The target is a Trm112 family protein from a Planctomycetales bacterium.

Target sequence: MDDQWLATLRCPVSGQNLRRMTGDEHRALNEQIVAGTVFTRVGTRVQQPIDDGLCTLDGNWLYPIVAAIPQLVAAEAIELTARQSASPPVPDNSMKEVRER

Starting minibinder sequence: SFRESLEIHLENVGILEMMLAHAQAKAAAGEDTPKTRRSIAAAKRNIKRILDYVARTTREYLAAQ

This is the structural model for those sequences.
């Protein structure tokens, strides 16, 4: 994918610019996907490792690249678990029972 | 906000349409490979999914007014 296109794309969830994830981020994410702990914004579990992706600068949201095309629907954005456990169904005993932003 | 998300989705569609046109031009110029065909299909699917999502969320937003 040409860097020119990357510079113009924006995250439809947060409005942030997007970047390629690093090799370390890619490896860590795929390990979490295999462990079954990665979910989309709407709660669908990610079942397959990804080949490539674009993430927000703050590292909260990721959009997979499929056949050199980023998949840019807000509902299908992958939530990166570096965020708090405020939204995921994972029972991490978070103290936040009421969502707070 | 709804408006900001809508605007960003539509801006991204414009960019995806340019990427689709680029891939289609490659296929027409003799690079009609399985990789190029997958990129064309992926771009069309993503554009359609974005537009369907925008249409649905716009109807939901208007119904809630």
């Amino acid at each position: 994918m040409d860097d020119q296109w990357l510079a113009t794309l924006r995250c439809p969830v947060s409005g942030q610019n997007l970047r390629r994830m690093t090799g370390d981020e890619h490896r860590a994410l795929n390990e979490q996907i295999v462990a079954g702990t990665v979910f989309t914004r709407v709660g669908t579990r990610v079942q397959q490792p990804i080949d490539d992706g674009l993430c927000t600068l703050d590292g909260n949201w990721l959009y997979p690249i499929v056949a050199a095309i980023p998949q840019l629907v807000a509902a299908e954005a992958i939530e990166l678990t570096a965020r708090q456990s405020a939204s995921p169904p994972v029972p991490d005993n978070s103290m936040k029972e009421v969502r707070e932003r | 906000s709804f408006r900001e998300s809508l605007e960003i989705h539509l801006e991204n569609v414009g960019i995806l349409e340019m990427m689709l046109a680029h891939a289609q031009a490659k296929a027409a110029a003799g690079e009609d490979t399985p990789k190029t065909r997958r990129s064309i299909a992926a771009a069309k699917r993503n554009i359609k999914r974005i537009l369907d999502y925008v249409a649905r969320t716009t109807r939901e937003y208007l119904a809630a007014q």

Every complex described here is a computed model, and every binding outcome is a prediction drawn from such models, not a measurement.

Round 1. Choose one label for mutating Arg38 to Asn in the binder's second helix: beneficial, detrimental or neutral.

Prediction: Neutral. Arginine only grazes the target's Ala67, as does asparagine, which suggests that neither length nor positive charge is needed here. The starting design remains the template, the best design so far and the basis for the next mutation.

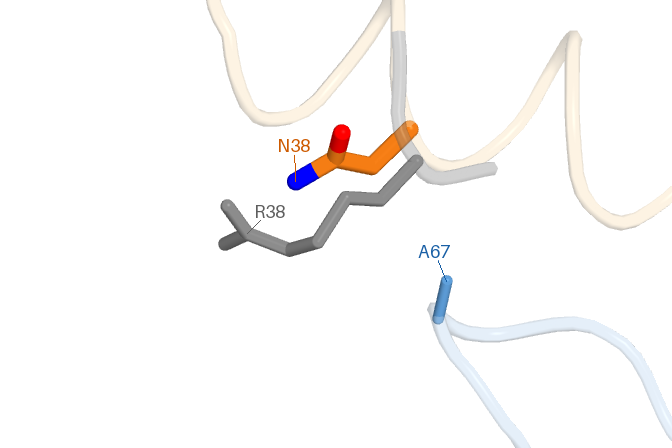
Arg38 to Asn beside target Ala67, with the old side chain in gray, the new one in orange and the target residue in blue. In every panel, a dashed line is a polar contact in that particular model; the text follows the consensus of the predictions, so the two can differ.

Round 2. Does binding survive intact when the binder's Arg38 is mutated to Tyr?

Prediction: No, it weakens greatly. Tyrosine rests against target Ala67, but binder Ser39 loses its hydrogen bond to that residue's backbone. Binder Ala42 also parts from target Ile69, while binder Asn46 shifts its packing from target Gln71 to Ile69. A bulky ring may disturb the seating of this helix in a way that flexible arginine and small asparagine do not. The template keeps Arg38.

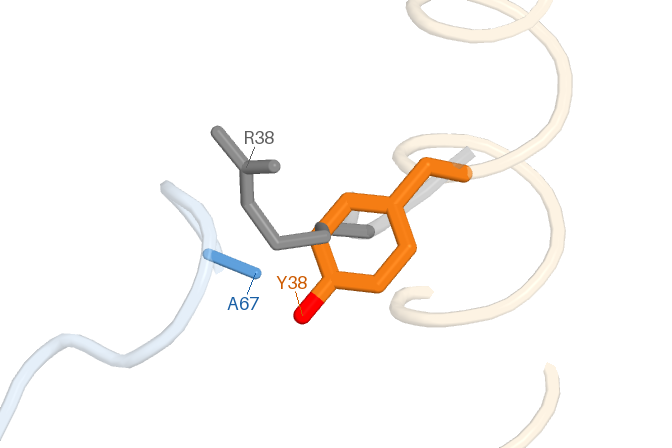
Arg38 to Tyr beside target Ala67.

Round 3. State whether Ile15 to Thr, in the binder's first helix, is favourable or unfavourable for binding.

Prediction: Favourable. Isoleucine lies against the target's Trp5, Thr8 and Leu9. Threonine preserves the packing with Trp5 and Leu9 and forms a hydrogen bond to Thr8. Its combination of a methyl and a hydroxyl probably suits this partly polar patch better than hydrocarbon alone. Thr15 enters the template.

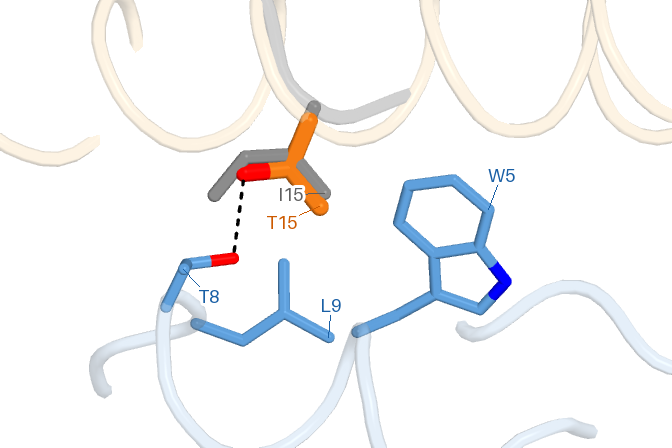
Ile15 to Thr with target Trp5, Thr8 and Leu9.

Round 4. Is Met18 to Gly, in the binder's first helix, beneficial, detrimental or neutral?

Prediction: Neutral. Methionine leans on the target's Trp5, which glycine hardly reaches. Since the whole side chain can go without apparent cost, this contact seems to contribute little. The template keeps Met18.

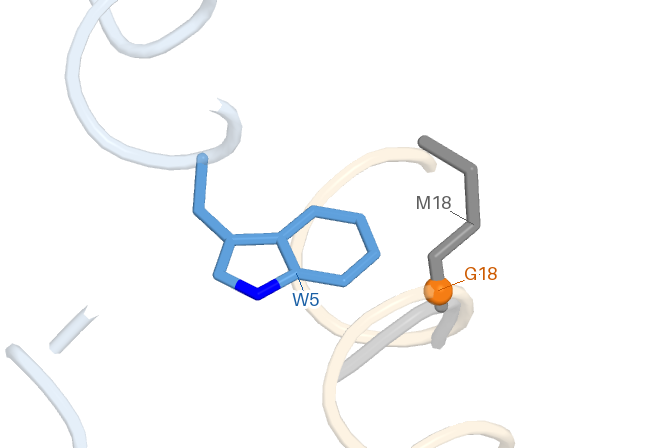
Met18 to Gly beside target Trp5.

Round 5. Does binding survive Glu11 to Lys, in the binder's first helix, intact?

Prediction: Yes, intact. A salt bridge to target Arg10 gives way to two neighbouring positive charges, and the lysine settles against target Thr8. Binder Ser5 and Ile8 lose contacts with target Pro12, and binder His9 loses its hydrogen bond to target Ala74, while binder Met19 gains packing with target Ile69. The contacts do not explain why these losses are tolerated. Glu11 stays.

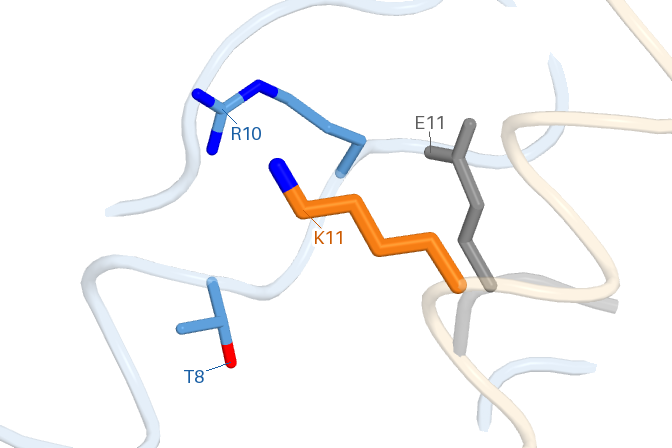
Glu11 to Lys with target Thr8 and Arg10.

Round 6. State whether Ile8 to Thr, in the binder's first helix, is favourable or unfavourable.

Prediction: Neither; it looks neutral. Both branched side chains sit against the target's Arg10 and Pro12. Unlike at binder position 15, the new hydroxyl finds no hydrogen bond partner on the target. The template is unchanged.

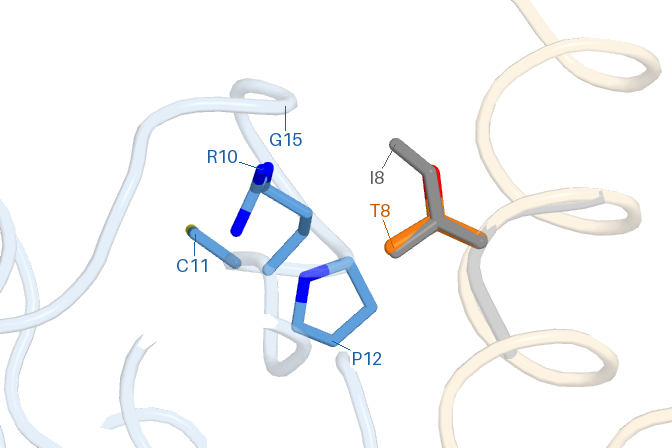
Ile8 to Thr with target Arg10, Cys11, Pro12 and Gly15.

Round 7. Choose one label for Tyr53 to Ile in the binder's second helix: beneficial, detrimental or neutral.

Prediction: Neutral. Tyrosine covers the target's Val73, Ala74 and Ala75, whereas isoleucine just brushes Val73. Binder Ser5, Ile8 and His9 also lose contacts with target Pro12. New packing of binder Met19 with target Ile69, and of binder Arg49 with target Val73, may compensate. The template retains Tyr53.

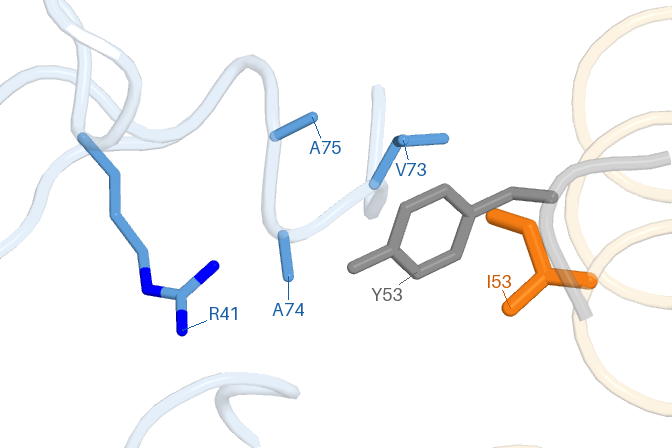
Tyr53 to Ile with target Arg41, Val73, Ala74 and Ala75.

Round 8. Does binding survive Ser39 to Thr, in the binder's second helix, intact?

Prediction: Yes, and it improves. Threonine keeps serine's hydrogen bond to the backbone of target Ala67 and adds packing against target Ile69. Binder Asn46 also gains contact with Ile69 and a hydrogen bond to target Gln71. The extra methyl branches the side chain at its beta carbon, which may help the helix sit against this target loop. Thr39 joins the template.

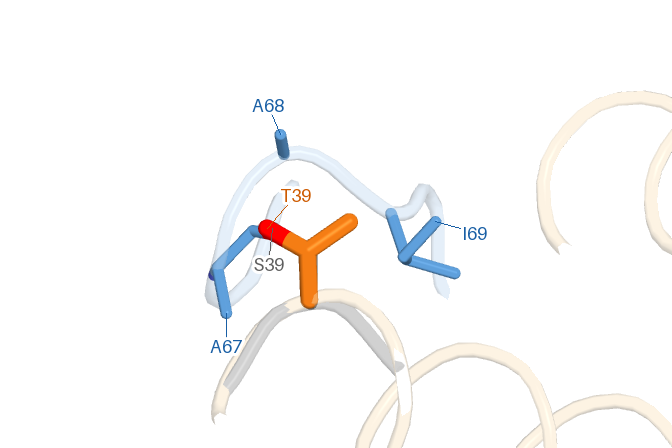
Ser39 to Thr with target Ala67, Ala68 and Ile69.

Round 9. Is the binder mutation Ile8 to Tyr favourable or unfavourable?

Prediction: Neither; it looks neutral. The ring maintains contact with the target's Arg10 and Pro12 and extends to its Ser14 and Gly15, while binder Asn12 loses its packing with target Leu9. Covering more of this loop brings no evident net benefit, and Ile8 stays.

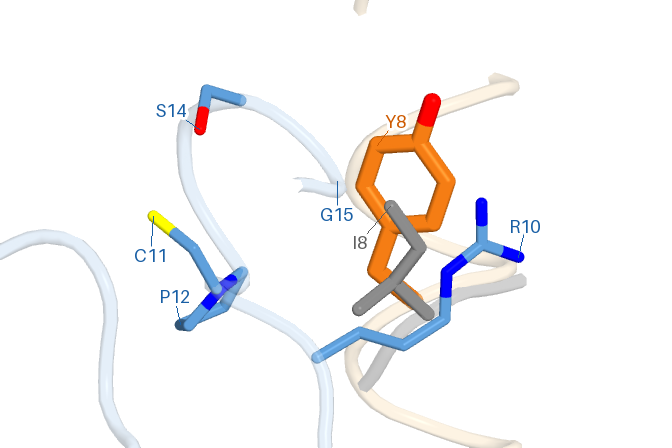
Ile8 to Tyr with target Arg10, Pro12, Ser14 and Gly15.

Round 10. Which label fits the binder mutation Tyr53 to Gln: beneficial, detrimental or neutral?

Prediction: Detrimental. Glutamine trades the ring's packing across target Val73, Ala74 and Ala75 for a hydrogen bond to the Ala74 backbone. Binder His9 loses both its packing and its hydrogen bond with Ala74, and binder Ser5 its bond to target Pro12, although binder Met19 gains contact with target Pro70. As isoleucine is tolerated here, the trouble may be a polar amide displacing His9 more than the missing ring. Tyr53 stays.

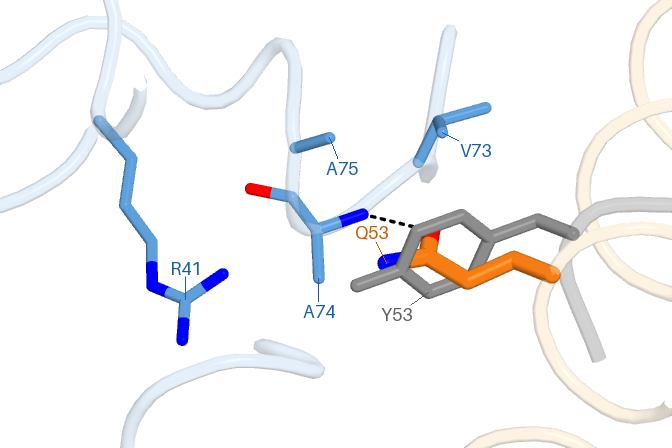
Tyr53 to Gln with target Arg41, Val73, Ala74 and Ala75.

Round 11. Does binding survive Arg49 to Asn, in the binder's second helix, intact?

Prediction: Yes, intact. The salt bridge to target Glu76 disappears, and the shorter asparagine makes only glancing contact with target Val73. Charge pairs often yield little when water competes for both partners, which may be the case here. The template keeps Arg49.

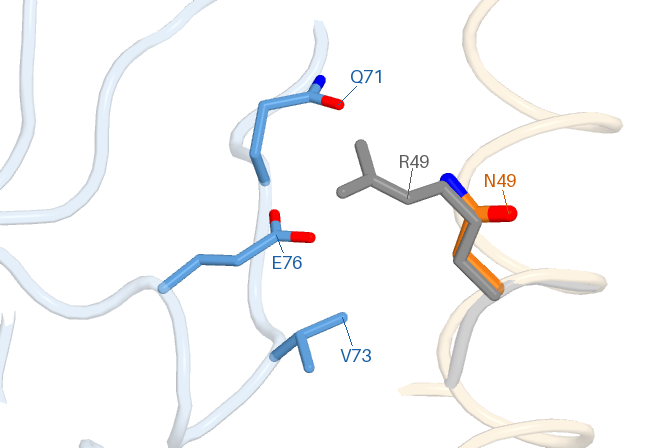
Arg49 to Asn with target Gln71, Val73 and Glu76.

Round 12. State whether His22 to Phe, in the binder's first helix, is favourable or unfavourable.

Prediction: Neither; it looks neutral. Either ring lies against the target's Trp5, and making it more hydrophobic appears to add nothing. His22 remains in the template.

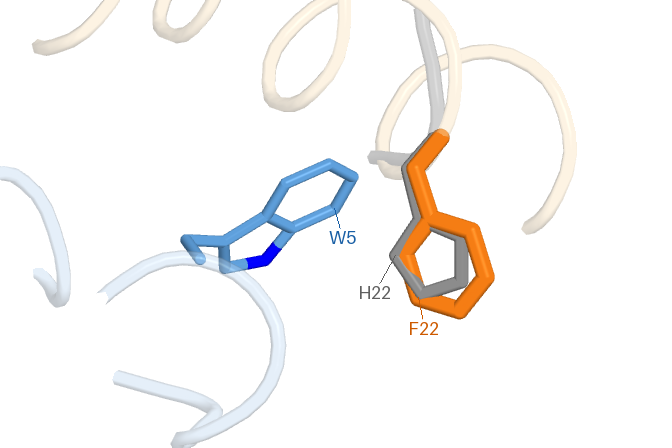
His22 to Phe beside target Trp5.

Round 13. Choose one label for Asn46 to Gln in the binder's second helix: beneficial, detrimental or neutral.

Prediction: Beneficial. Both amides nestle against the target's Ile69 and Gln71, and glutamine actually gives up a hydrogen bond to Gln71, so the contacts do not account for the gain. The longer side chain may fit with less strain, and glutamine generally suits a helix better than asparagine. Gln46 is carried forward in the template.

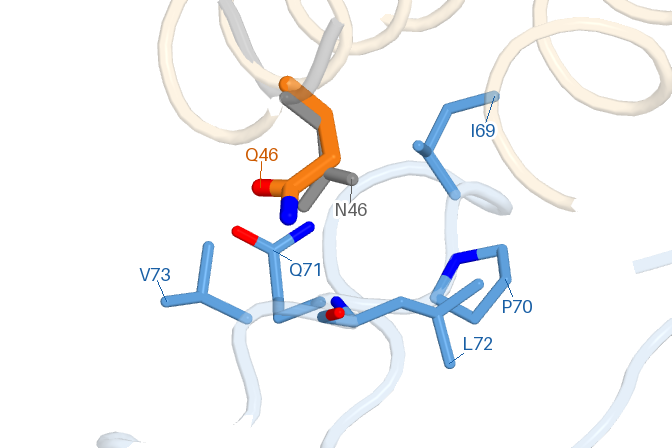
Asn46 to Gln with the target loop from Ile69 to Val73.

Round 14. Does binding survive the binder mutation Ile8 to Glu intact?

Prediction: Yes, intact. Glutamate stays against the target's Arg10 and exchanges contact with its Pro12 for Gly15. Binder Glu11 loses its salt bridge to Arg10, and binder Asn12 and Leu16 lose packing with target Leu9 and Pro70, respectively. Position 8 seems to accept very different chemistries, even when nearby contacts shift. The template keeps Ile8.

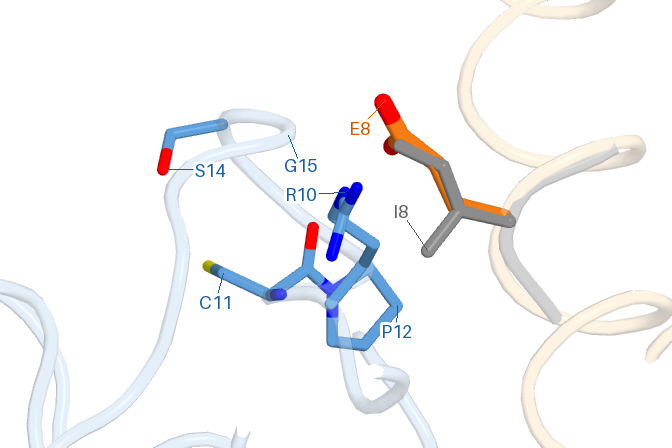
Ile8 to Glu with target Arg10, Pro12, Ser14 and Gly15.

Round 15. State whether the binder mutation Tyr53 to Trp is favourable or unfavourable.

Prediction: Unfavourable. Tryptophan holds on to target Val73 but loses tyrosine's contacts with Ala74 and Ala75. That alone is a poor explanation, since isoleucine loses them too without penalty. Perhaps the larger double ring is harder to accommodate beside this part of the target. The template keeps Tyr53.

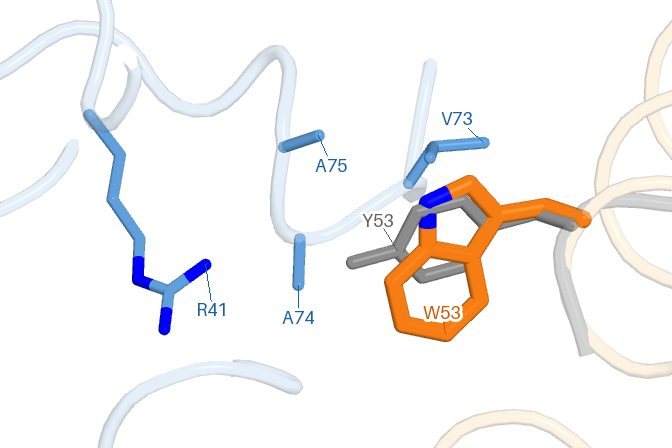
Tyr53 to Trp with target Arg41, Val73, Ala74 and Ala75.

Round 16. Is the binder mutation Gln46 to Arg beneficial, detrimental or neutral?

Prediction: Neutral. Arginine retains the packing with target Ile69 and Gln71, adding a hydrogen bond to Gln71 and a salt bridge to target Glu76. Like glutamine, it is long and at home in a helix, but the cost of immobilising it and stripping away its water may cancel the added bonds. Gln46 stays.

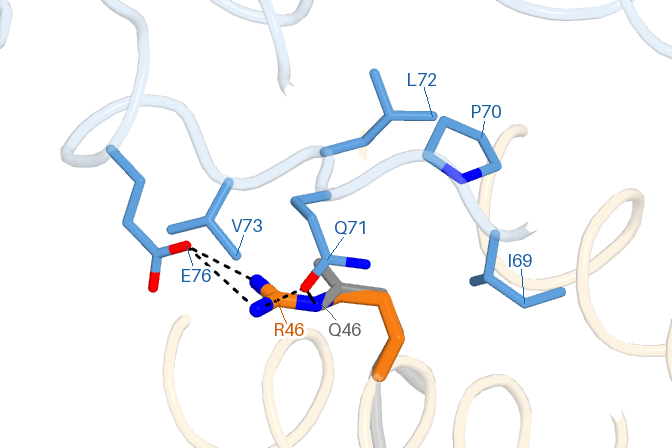
Gln46 to Arg with target Ile69 through Val73, and Glu76.

Round 17. Does binding survive the binder mutation Arg49 to Tyr intact?

Prediction: Yes, intact. Tyrosine replaces the salt bridge to target Glu76 with a hydrogen bond, and rests against both Glu76 and target Val73. With arginine, asparagine and tyrosine all faring alike, this position appears permissive. The template is unchanged.

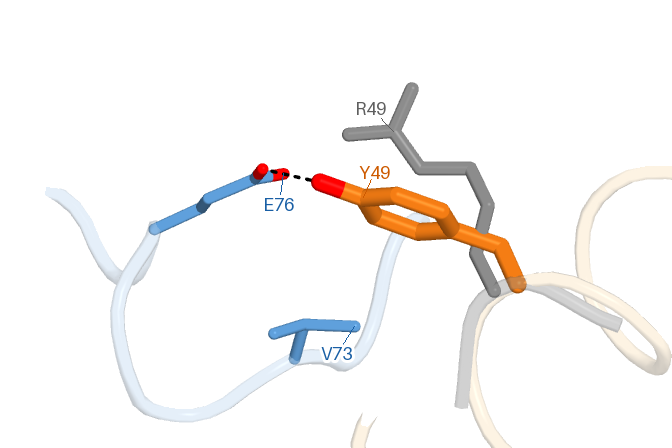
Arg49 to Tyr with target Val73 and Glu76.

Round 18. Is the binder mutation Met18 to Lys favourable or unfavourable?

Prediction: Neither; it looks neutral. Lysine lies along the target's Trp5 as methionine does, presumably using its hydrocarbon stem. This agrees with the glycine result, where little seems to depend on the side chain. Met18 stays.

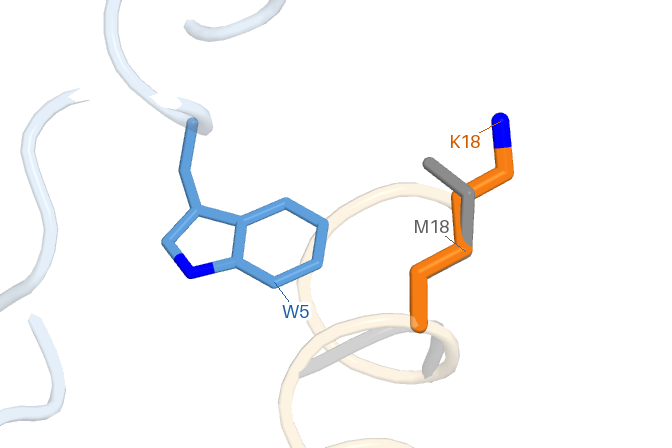
Met18 to Lys beside target Trp5.

Round 19. Choose one label for the binder mutation Thr39 to Val: beneficial, detrimental or neutral.

Prediction: Neutral. Valine cannot make threonine's hydrogen bond to the backbone of target Ala67, and it only skims Ala67, Ala68 and Ile69. Neither that bond nor close packing with Ile69 therefore seems essential. Threonine's advantage over serine may come from the branched shape it shares with valine, though the contacts leave this unsettled. The template keeps Thr39.

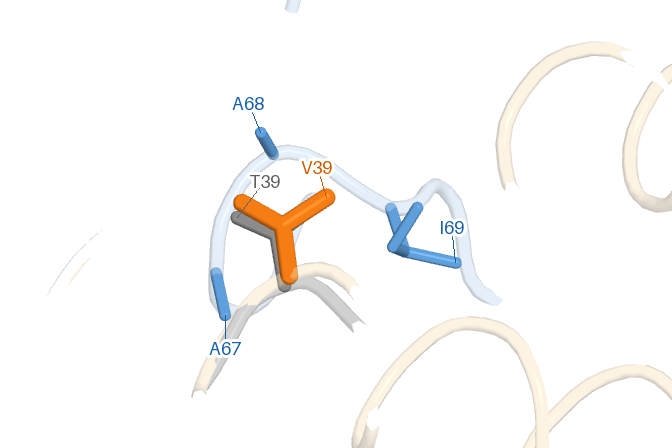
Thr39 to Val with target Ala67, Ala68 and Ile69.

The best design overall carries Ile15 to Thr, Ser39 to Thr and Asn46 to Gln. It is predicted to bind far better than the starting design, and its interface is modelled with confidence.

Final minibinder sequence: SFRESLEIHLENVGTLEMMLAHAQAKAAAGEDTPKTRRTIAAAKRQIKRILDYVARTTREYLAAQ

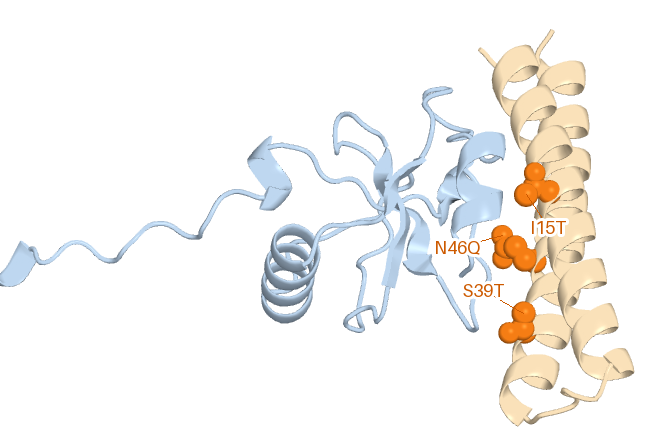
The whole final complex, with the target in pale blue, the binder in pale orange and the side chains that differ from the start as orange spheres.

Against this target, the predictions favour a binder whose first helix spans the target's Trp5 to Pro12 and whose second follows its Ala67 to Glu76. The gains come from modest changes at three binder positions. Position 15 favours threonine, which touches target Trp5 and Leu9 while hydrogen bonding to Thr8. Position 39 favours a small branched side chain, threonine or valine, beside target Ala67 and Ile69. Position 46 favours a longer polar side chain, glutamine or arginine, against target Ile69 and Gln71.

In the final model, binder Ser5, His9 and Asn12 also hydrogen bond to the target backbone, while binder Leu16, Met19, Ala42, Ala43 and Ile50 supply nonpolar packing around target Ile69, Pro70 and Leu72. Their individual importance is untested. Binder positions 8, 11, 18, 22 and 49 accept every substitution tried, and the salt bridges appear to count for little.

The predictions argue against a bulky ring such as tyrosine at binder position 38. At position 53 they favour keeping tyrosine, or using isoleucine, and avoiding glutamine and tryptophan.